# Mutations in an antibody against a DUF3168 domain-containing protein

The target was a DUF3168 domain-containing protein from Alphaproteobacteria: MQIVTQILQLAGPRAEFLRHSERPWSSATFAGARHTVALTFQGNEAIEAGEQFIEALADHEFVIPGHLVADAALRGSDHVNGAPPRLSVEIEILLLDDI

The starting antibody Fv, numbered sequentially along each chain, was: VH: QVQLVESGGGVVRPGRSLRLSCAASGFTFSSYDMNWVRQAPGKGLEWVAYIYHDDTIKYYRDSVKGRFTISRDDSKNTLYLQMNSLRTEDTAVYYCAREKVPDDDDSGPFVEMDVWGLGTTVTVSS VL: DIVMTQSPLSLSVTPGEPASISCRSSQSLQAWAGESLLDWYLQKPGHSPQLLIYLASNRYSGVPDRFSGSGSGTEYTLKISRVEAEDVGVYYCMQSITYPYTFGQGTKLEIK

Co-folded model of the target and the binder:
């Protein structure tokens, strides 16, 4: 499964991957996992790329063989001043096993 | 029991190469992200490199980027650090460390180094 | 890089007395949900480091409850309520909010 790789492809080369976790998820009909991914963007050019990533996320169609992407959403972001400045982003993806 | 054991350290001249190995046992190695951390003689800890569990994502500290390559072979339960163009400032004990994987009741996407190896000594001198 | 500054750098404690080590970061270590990405490690003499505290305040499995962590933002504290002989070593804080991960300089704890 390559969800983290596809997220980095959308976020671009200035994104840095920090953390990924998954929680099992199931309903009467479906099974899968909720995936949480944390990224950082350090510096002014990277922050612009991160803002573009956030805007693109809502409309992006992730295609992962053998799975259905049921939801992909920004959970939060944080701008931190500094030298360099930082944008931290956390997203959540519900990934279902395909029947 | 969970264990990490490094090997491959030694004494080399500047500009030469070494390959460090970290043998893992007692856990499902292919499920864990891994790090290398080093400690120069009499100094503190310094993070060196990170590798994602499926080896698609790697990060390095700036001072080693382009010279060091982190890699893993899950069929051998082994983490590697290929160190090229070694410098005297690379002299250190090198530790491998696994990152804590959040379990089902840990809701955060957090990464901590919960198990460390024994260390292997690299000395780069003229 | 986020600079991690520990104080004191050296600490000499009578057995049974409390100890306190502070760690300050050059940037906030808090993630979006408010978690502080700050760990504490102990390196006992002649040994590799071991995890004590993660997420600023959670004790790792097997760590005695005399160890506690606190703090938020840029200021964090490790406390030992009653120091024992086995607590001797060098204590490091580390941030994992951004790359490179960075450690404090270390605090050497000794018994008087």
């Amino acid at each position: 499964m390559q969800i983290v790789t596809q997220i980095l492809q959308l976020a671009g080369p200035r994104a840095e991957f920090l953390r990924h976790s998954e929680r099992p998820w199931s309903s009467a009909t479906f099974a899968g996992a909720r995936h949480t991914v944390a990224l950082t963007f350090q510096g002014n050019e990277a922050i612009e790329a991160g803002e573009q990533f956030i805007e693109a996320l809502a409309d992006h169609e992730f295609v992962i063989p053998g799975h259905l992407v049921a939801d992909a959403a920004l959970r939060g972001s944080d701008h931190v001043n500094g030298a360099p400045p930082r944008l931290s982003v956390e997203i959540e993806i519900l990934l279902l096993d395909d029947i | 029991q969970v264990q990490l054991v490094e090997s491959g350290g030694g004494v080399v001249r500047p500009g030469r190469s070494l390959r460090l190995s970290c043998a893992a046992s007692g856990f499902t190695f292919s499920s864990y992200d891994m790090n290398w951390v080093r400690q120069a003689p009499g100094k503190g800890l310094e993070w060196v490199a990170y590798i994602y569990h499926d080896d698609t994502i790697k990060y390095y500290r700036d001072s080693v980027k382009g010279r060091f390559t982190i890699s893993r072979d899950d069929s051998k339960n082994t983490l590697y650090l290929q160190m090229n163009s070694l410098r005297t400032e690379d002299t250190a004990v090198y530790y491998c460390a696994r990152e804590k994987v959040p379990d089902d009741d840990d809701s955060g996407p957090f990464v901590e180094m919960d198990v460390w190896g024994l260390g292997t000594t690299v000395t780069v001198s003229s | 890089d986020i600079v991690m500054t520990q104080s004191p750098l050296s600490l000499s404690v009578t057995p049974g007395e409390p100890a306190s080590i502070s760690c300050r970061s050059s940037q906030s270590l808090q993630a979006w949900a408010g978690e502080s990405l700050l760990d504490w490690y102990l390196q006992k003499p002649g040994h590799s480091p071991q995890l004590l505290i993660y997420l600023a305040s959670n004790r790792y499995s097997g760590v005695p409850d005399r160890f506690s962590g606190s703090g938020s933002g840029t200021e964090y504290t490790l406390k030992i309520s009653r120091v024992e002989a086995e607590d001797v070593g060098v204590y490091y804080c580390m941030q994992s909010i951004t790359y490179p991960y960075t450690f404090g300089q270390g605090t050497k704890l000794e018994i008087k």

All structures and binding outcomes described here were predicted by computation, and none was measured in an experiment.

## Light Ile97Leu

Light Ile97Leu, in CDR-L3, came out behind the starting design in the prediction. The isoleucine had rested against target Arg86, whereas the leucine mutant could not be placed reliably on the target. The two side chains match in size and differ in branching, which suggested that shape mattered here. Isoleucine was retained.

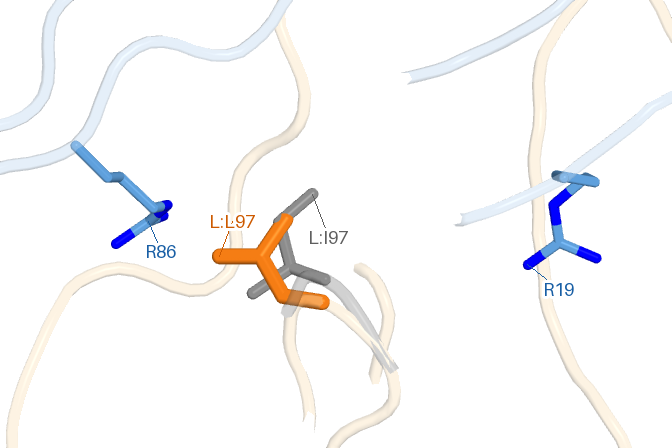
Light Ile97Leu is shown with the old side chain in gray, the new one in orange, and target Arg19 and Arg86 in blue. Throughout, dashed lines are the polar contacts of just the one model drawn; some don't hold up in repeat predictions, and the text doesn't count them.

## Light Thr98Ile

Light Thr98Ile, the next position in CDR-L3, brought a predicted gain. Threonine had touched target Gln42 and formed a hydrogen bond with it. Isoleucine gave up that bond but lay against both Gln42 and target Thr40, so the added nonpolar contact probably outweighed the loss. This mutant became the best design so far.

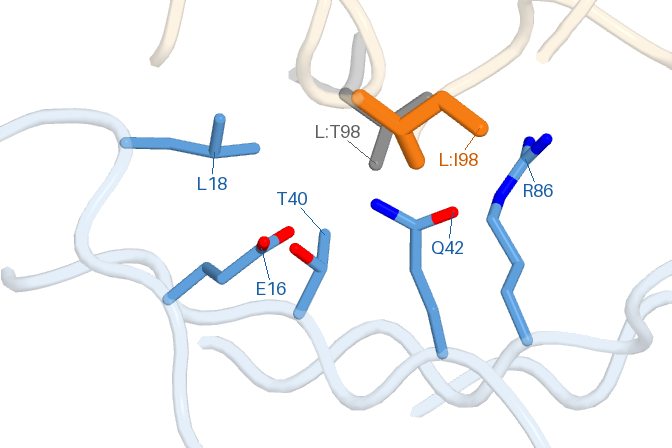
Light Thr98Ile is shown with target Glu16, Leu18, Thr40, Gln42 and Arg86.

## Heavy Tyr50Asn

With heavy Tyr50Asn in CDR-H2, computed binding went down sharply. The tyrosine had only grazed target Phe17, yet the mutant had no well-defined binding arrangement. So faint a contact did not explain the loss, although the ring may have supported neighbouring antibody residues. The mutation was dropped.

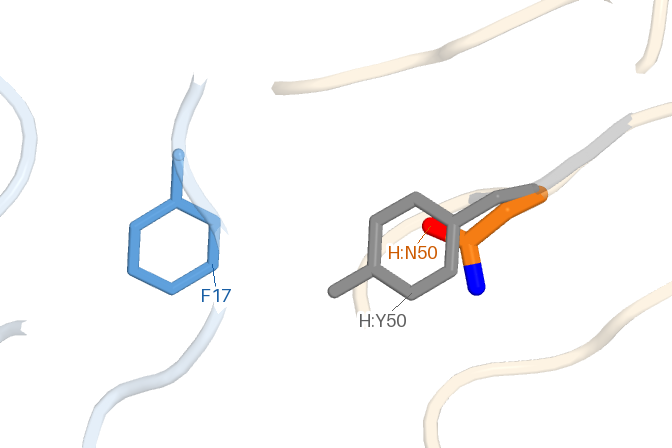
Heavy Tyr50Asn is overlaid on the earlier complex beside target Phe17.

## Heavy Asp54Ile and Pro109Leu

Heavy Asp54Ile in CDR-H2 and heavy Pro109Leu in CDR-H3 together made the modelled interaction stronger. At heavy position 54, a hydrogen bond to target Gln2 gave way to packing against the same residue. At heavy position 109, proline had touched target Arg19, while leucine reached target Ala38. A longer, more flexible nonpolar side chain may have suited this strand surface, but neither mutation was tested alone. Both were carried forward.

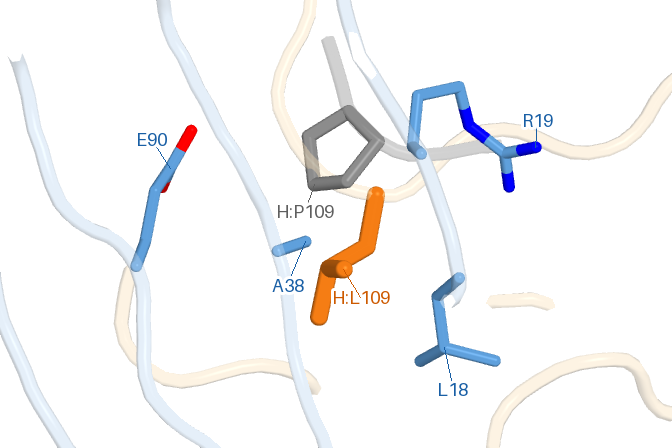
Heavy Pro109Leu appears with target Leu18, Arg19, Ala38 and Glu90.

## Light Ala31Asn

Light Ala31Asn, in CDR-L1, came out ahead in the prediction and was kept. Alanine had brushed target Asp78, and asparagine made similarly faint contact with target Asp78 and Glu90. Elsewhere, the backbone of heavy Lys100 gained a hydrogen bond to target Arg19, while heavy Val111 lost contact with it. A polar amide may have suited the acidic surroundings, though the contacts offered no clear cause.

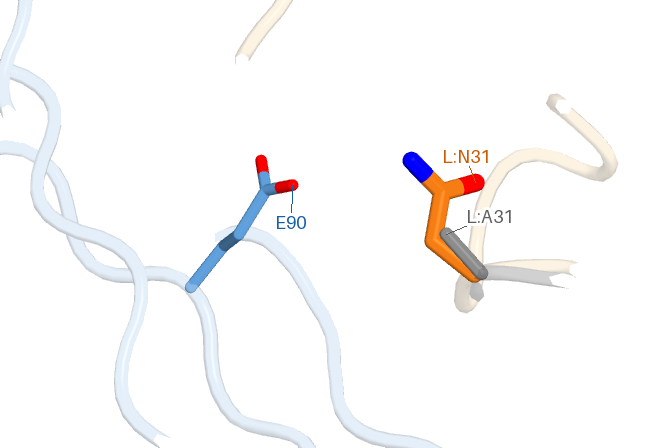
Light Ala31Asn is shown near target Glu90.

## Heavy Tyr52Leu

Heavy Tyr52Leu, in CDR-H2, caused a large predicted loss. The tyrosine had nestled against target Val4, Phe17 and His20 and hydrogen-bonded to the histidine. With leucine, no dependable complex emerged. Leucine has neither a flat ring nor a hydroxyl, and either could have been important, so the cause could not be narrowed further. Tyrosine stayed.

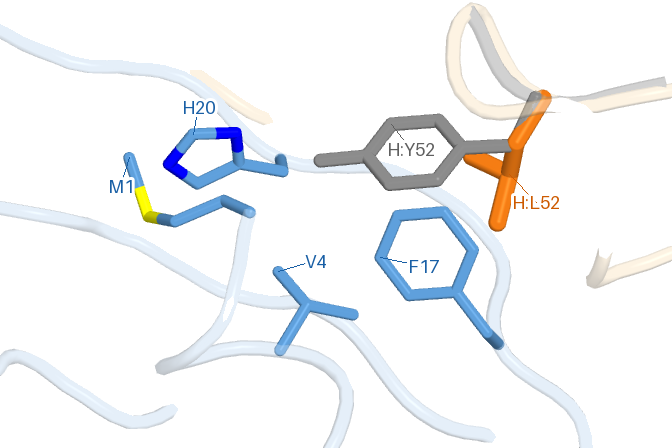
Heavy Tyr52Leu is overlaid on the earlier complex with target Met1, Val4, Phe17 and His20.

## Heavy Asp55Tyr and Leu109Arg with light Tyr99Met

The modelled interaction became much weaker with heavy Asp55Tyr, heavy Leu109Arg and light Tyr99Met, and none was kept. Heavy Asp55 had hydrogen-bonded to target Thr5 and the Met1 backbone. Heavy Leu109 by now covered target Arg19 to Ser21, Thr36 to Ala38, and Glu90. Light Tyr99 had touched target Glu16 and Leu18, with hydrogen bonds to Phe17 and Gln42. The mutant's placement was uncertain, and with separate patches altered at once, no single mutation could be blamed.

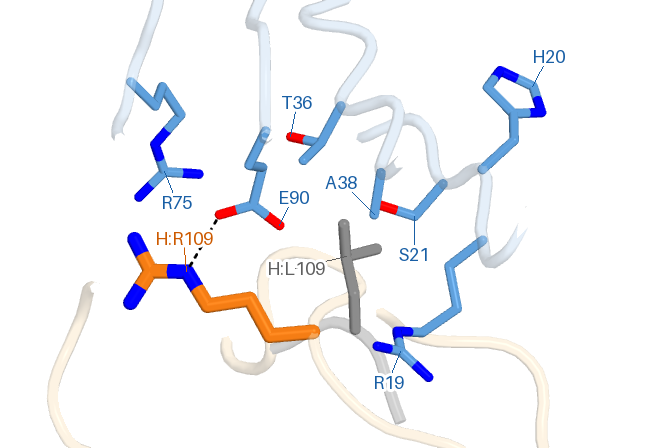
Heavy Leu109Arg is shown among target Arg19, His20, Ser21, Thr36, Ala38, Arg75 and Glu90.

## Heavy His53Tyr, Ile54Asp and Pro102Phe

Computed binding went up with heavy His53Tyr, Ile54Asp and Pro102Phe. In CDR-H2, histidine had made no lasting contact, whereas tyrosine lightly touched target Met1 and His20. The restored aspartate replaced packing against Met1 with a hydrogen bond to its backbone. In CDR-H3, proline had lain against target Arg19, but phenylalanine found no steady partner.

Nearby, heavy Tyr52 shifted from target Val4 to Met1, heavy Val101 met target Arg19, and heavy Asp103 met target Ser21. Hydrogen bonds from heavy Asp55 to target Thr5 and from heavy Lys100 to target Arg19 disappeared. The gain may therefore have reflected a resettling of both loops. This mutant became the best design so far.

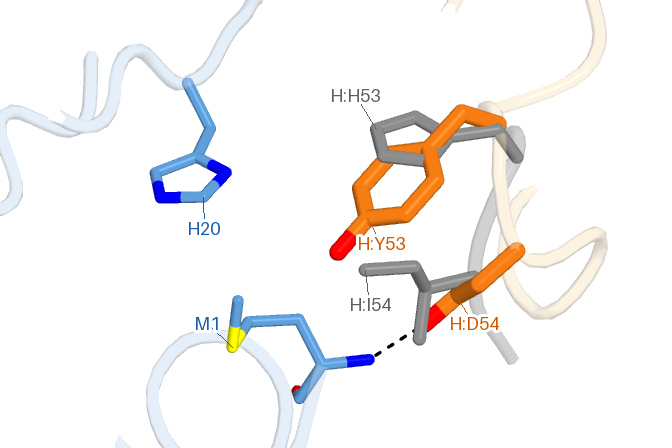
Heavy Ile54Asp and His53Tyr appear with target Met1 and His20.

## Heavy Ile57Trp and Leu109Tyr

The mutant carrying heavy Ile57Trp and Leu109Tyr fell far behind in the prediction and was set aside. The CDR-H2 isoleucine had leaned on target Phe17, and the CDR-H3 leucine had combined broad packing with a backbone hydrogen bond to target Glu90. No reliable arrangement was found for the mutant. Larger rings might have crowded either site.

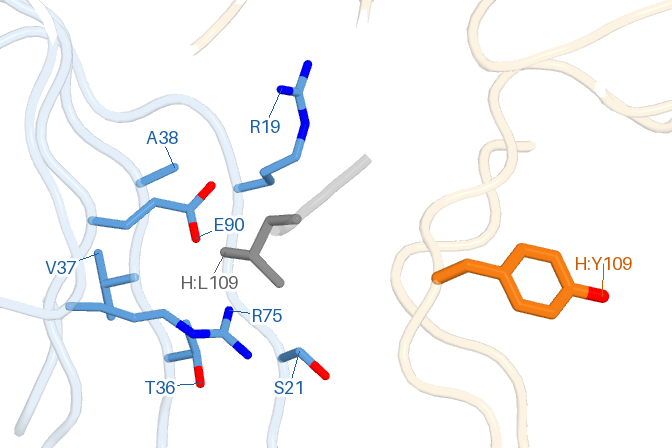
Heavy Leu109Tyr is overlaid on the earlier complex near target Arg19, Ser21, Thr36, Ala38 and Glu90.

## Heavy Gly108Asn with light Tyr99Thr

A large predicted loss followed heavy Gly108Asn and light Tyr99Thr. The glycine had skimmed target Arg75 and Glu90, and asparagine skimmed only Glu90. In CDR-L3, threonine exchanged the tyrosine's packing against target Leu18 for a hydrogen bond to target Glu16.

Also lost were the salt bridge from heavy Asp105 to target Arg75, the packing of heavy Leu109 against target Glu90, and the hydrogen bond from light Tyr101 to target Arg19. Removing the ring, or the glycine's backbone freedom, may have disturbed the adjoining loops. Neither mutation was retained.

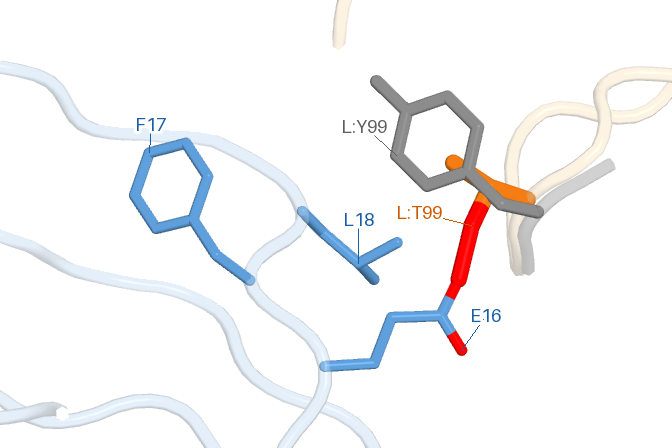
Light Tyr99Thr is shown beside target Glu16, Phe17 and Leu18.

## Heavy Leu109Trp with light Gln27Asp and Ser28Tyr

Heavy Leu109Trp, light Gln27Asp and light Ser28Tyr sent computed binding steeply down. Tryptophan reached target Leu18 but gave up target Ser21, Thr36 and Val37, along with the backbone hydrogen bond to Glu90. Heavy Asp103 left target Ser21 and came close to the like charge of Glu90.

In CDR-L1, aspartate formed a salt bridge with target Arg86, replacing glutamine's hydrogen bonds to Arg86 and the Pro84 backbone. Tyrosine kept serine's backbone bond to Arg86 and added contact with target Val80. These additions apparently did not offset the disruption, and the mutant was discarded.

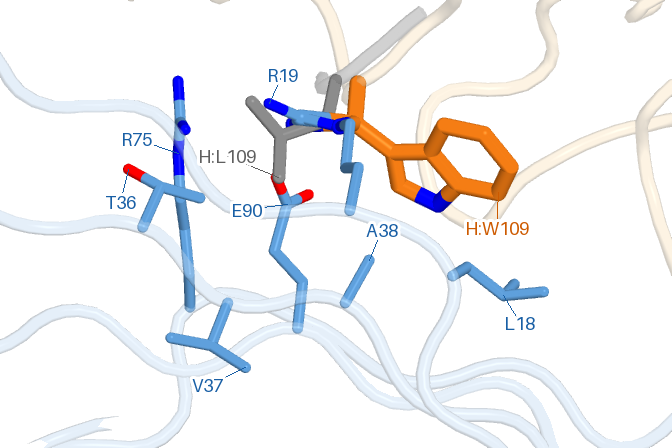
Heavy Leu109Trp appears among target Leu18, Arg19, Thr36, Val37, Ala38, Arg75 and Glu90.

## Heavy Leu109Arg and Val111Ile with light Ser96Asp

Combining heavy Leu109Arg, heavy Val111Ile and light Ser96Asp weakened the modelled interaction greatly. Arginine hydrogen-bonded to target Ser21 and Thr36, but it lost much of leucine's packing and brought positive charge near target Arg23 and Arg75. The other mutated positions kept their contacts with target Arg19.

Light Tyr99 regained contacts with target Glu16, Phe17 and Gln42, while heavy Val101 lost target Arg19 and heavy Asp103 lost target Ser21 and Thr36. Repulsion and poorer packing at heavy position 109 were plausible causes, though not isolated. The best design so far was unchanged.

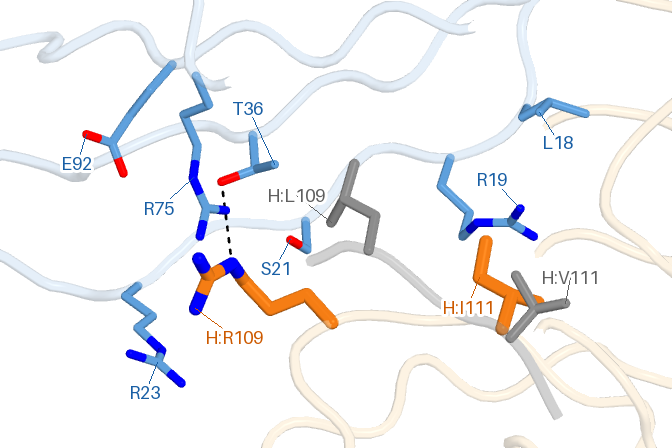
Heavy Leu109Arg and Val111Ile are shown near target Arg19, Ser21, Arg23, Thr36 and Arg75, with the earlier antibody overlaid on the new complex.

## Light Ile97Val

Light Ile97Val left computed binding about level and was not adopted. Valine lay against target Arg86 as isoleucine had, and light Tyr99 gained a hydrogen bond to the backbone of target Leu18. Valine shares isoleucine's branch at the beta carbon, which leucine lacks, so branching seemed to matter more here than size.

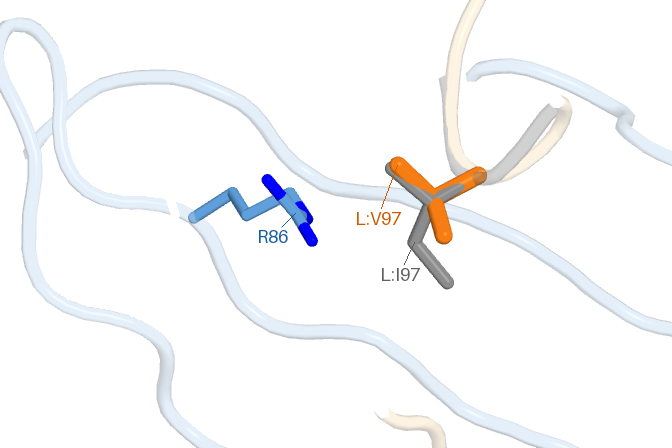
Light Ile97Val is shown beside target Arg86.

## Heavy Tyr52Lys with light Gln27Met

Heavy Tyr52Lys with light Gln27Met came out far behind in the prediction, and both were dropped. The tyrosine had engaged target Met1, Phe17 and His20, and the glutamine had hydrogen-bonded to target Pro84 and Arg86. The mutant could not be positioned with confidence. Loss of the ring probably contributed, as with heavy Tyr52Leu, and methionine also lacked glutamine's hydrogen-bonding amide.

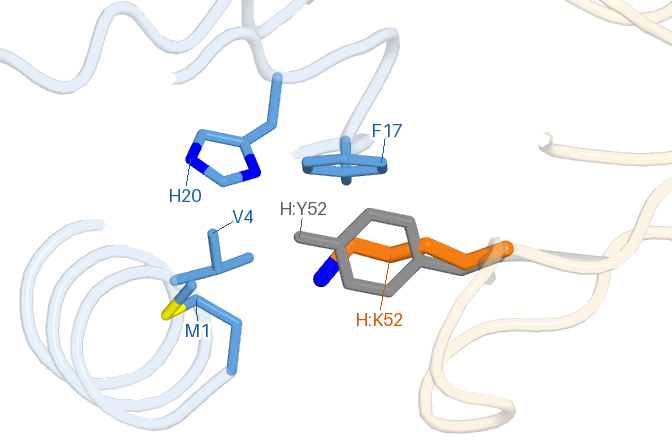
Heavy Tyr52Lys is overlaid on the earlier complex with target Met1, Val4, Phe17 and His20.

## Heavy Ile57Trp with light Gln27Leu and Ile97Tyr

Heavy Ile57Trp, light Gln27Leu and light Ile97Tyr produced a large predicted loss and were not carried forward. Bulky rings replaced the isoleucines beside target Phe17 and Arg86, while leucine removed the amide that had bonded to target Pro84 and Arg86. Crowding or lost hydrogen bonds could have been responsible, but the modelled complex was too uncertain to tell.

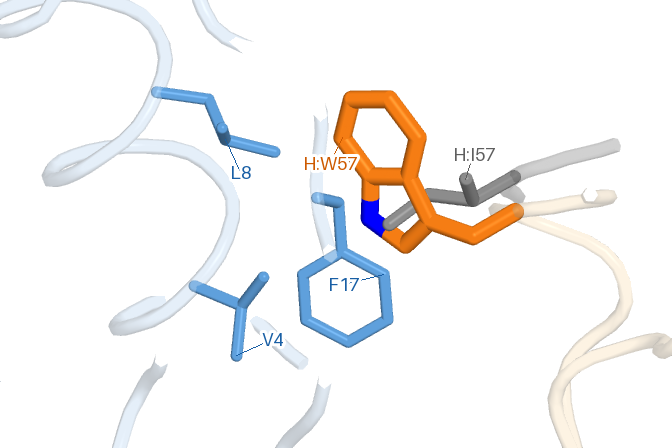
Heavy Ile57Trp appears with target Val4, Leu8 and Phe17.

## The final design and what the predictions favored

The best design overall was the mutant formed by heavy His53Tyr, Ile54Asp and Pro102Phe. It differed from the start by heavy His53Tyr, Pro102Phe and Pro109Leu and light Ala31Asn and Thr98Ile. It came out far ahead of the start in the prediction, with a confidently modelled interface.

Its sequence was: VH: QVQLVESGGGVVRPGRSLRLSCAASGFTFSSYDMNWVRQAPGKGLEWVAYIYYDDTIKYYRDSVKGRFTISRDDSKNTLYLQMNSLRTEDTAVYYCAREKVFDDDDSGLFVEMDVWGLGTTVTVSS VL: DIVMTQSPLSLSVTPGEPASISCRSSQSLQNWAGESLLDWYLQKPGHSPQLLIYLASNRYSGVPDRFSGSGSGTEYTLKISRVEAEDVGVYYCMQSIIYPYTFGQGTKLEIK

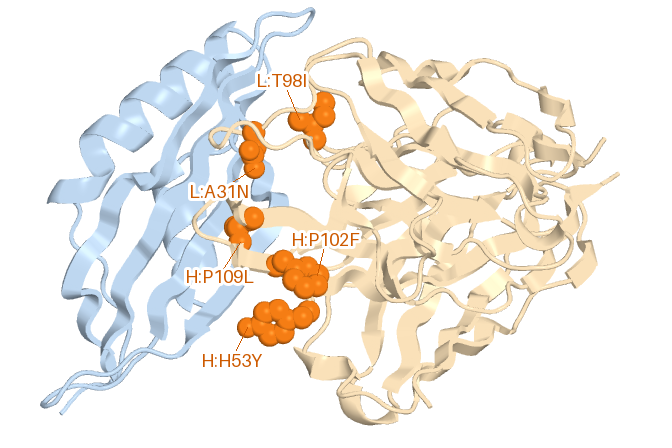
The final complex is shown with the target in pale blue, the antibody in pale orange and the side chains that differ from the start as orange spheres.

Around target Phe17 and His20, the predictions favored tyrosines at heavy positions 50 and 52, accompanied by heavy Ile57 and Tyr59. On the strands bearing target Arg19 and Ala38, they favored a medium-sized nonpolar leucine at heavy position 109. Heavy Asp103 and Asp105, which were never varied, supplied negative charge opposite target Arg23 and Arg75, and light Trp32, also unvaried, covered target Arg75 to Ser77.

Beside target Arg86, the favored design had a hydrogen-bonding glutamine at light position 27 and a beta-branched nonpolar residue at light position 97. Light Tyr99 laid an aromatic ring against target Leu18. Light Ile98 and Asn31 each gave a predicted gain alone, although neither was a main contact in the final complex.

The predictions weighed most clearly against replacing heavy Tyr50 or Tyr52 with smaller, nonaromatic residues. On evidence from combined mutations only, they also disfavored arginine or large rings at heavy position 109, tryptophan at heavy position 57, and the loss of light Gln27 or Tyr99.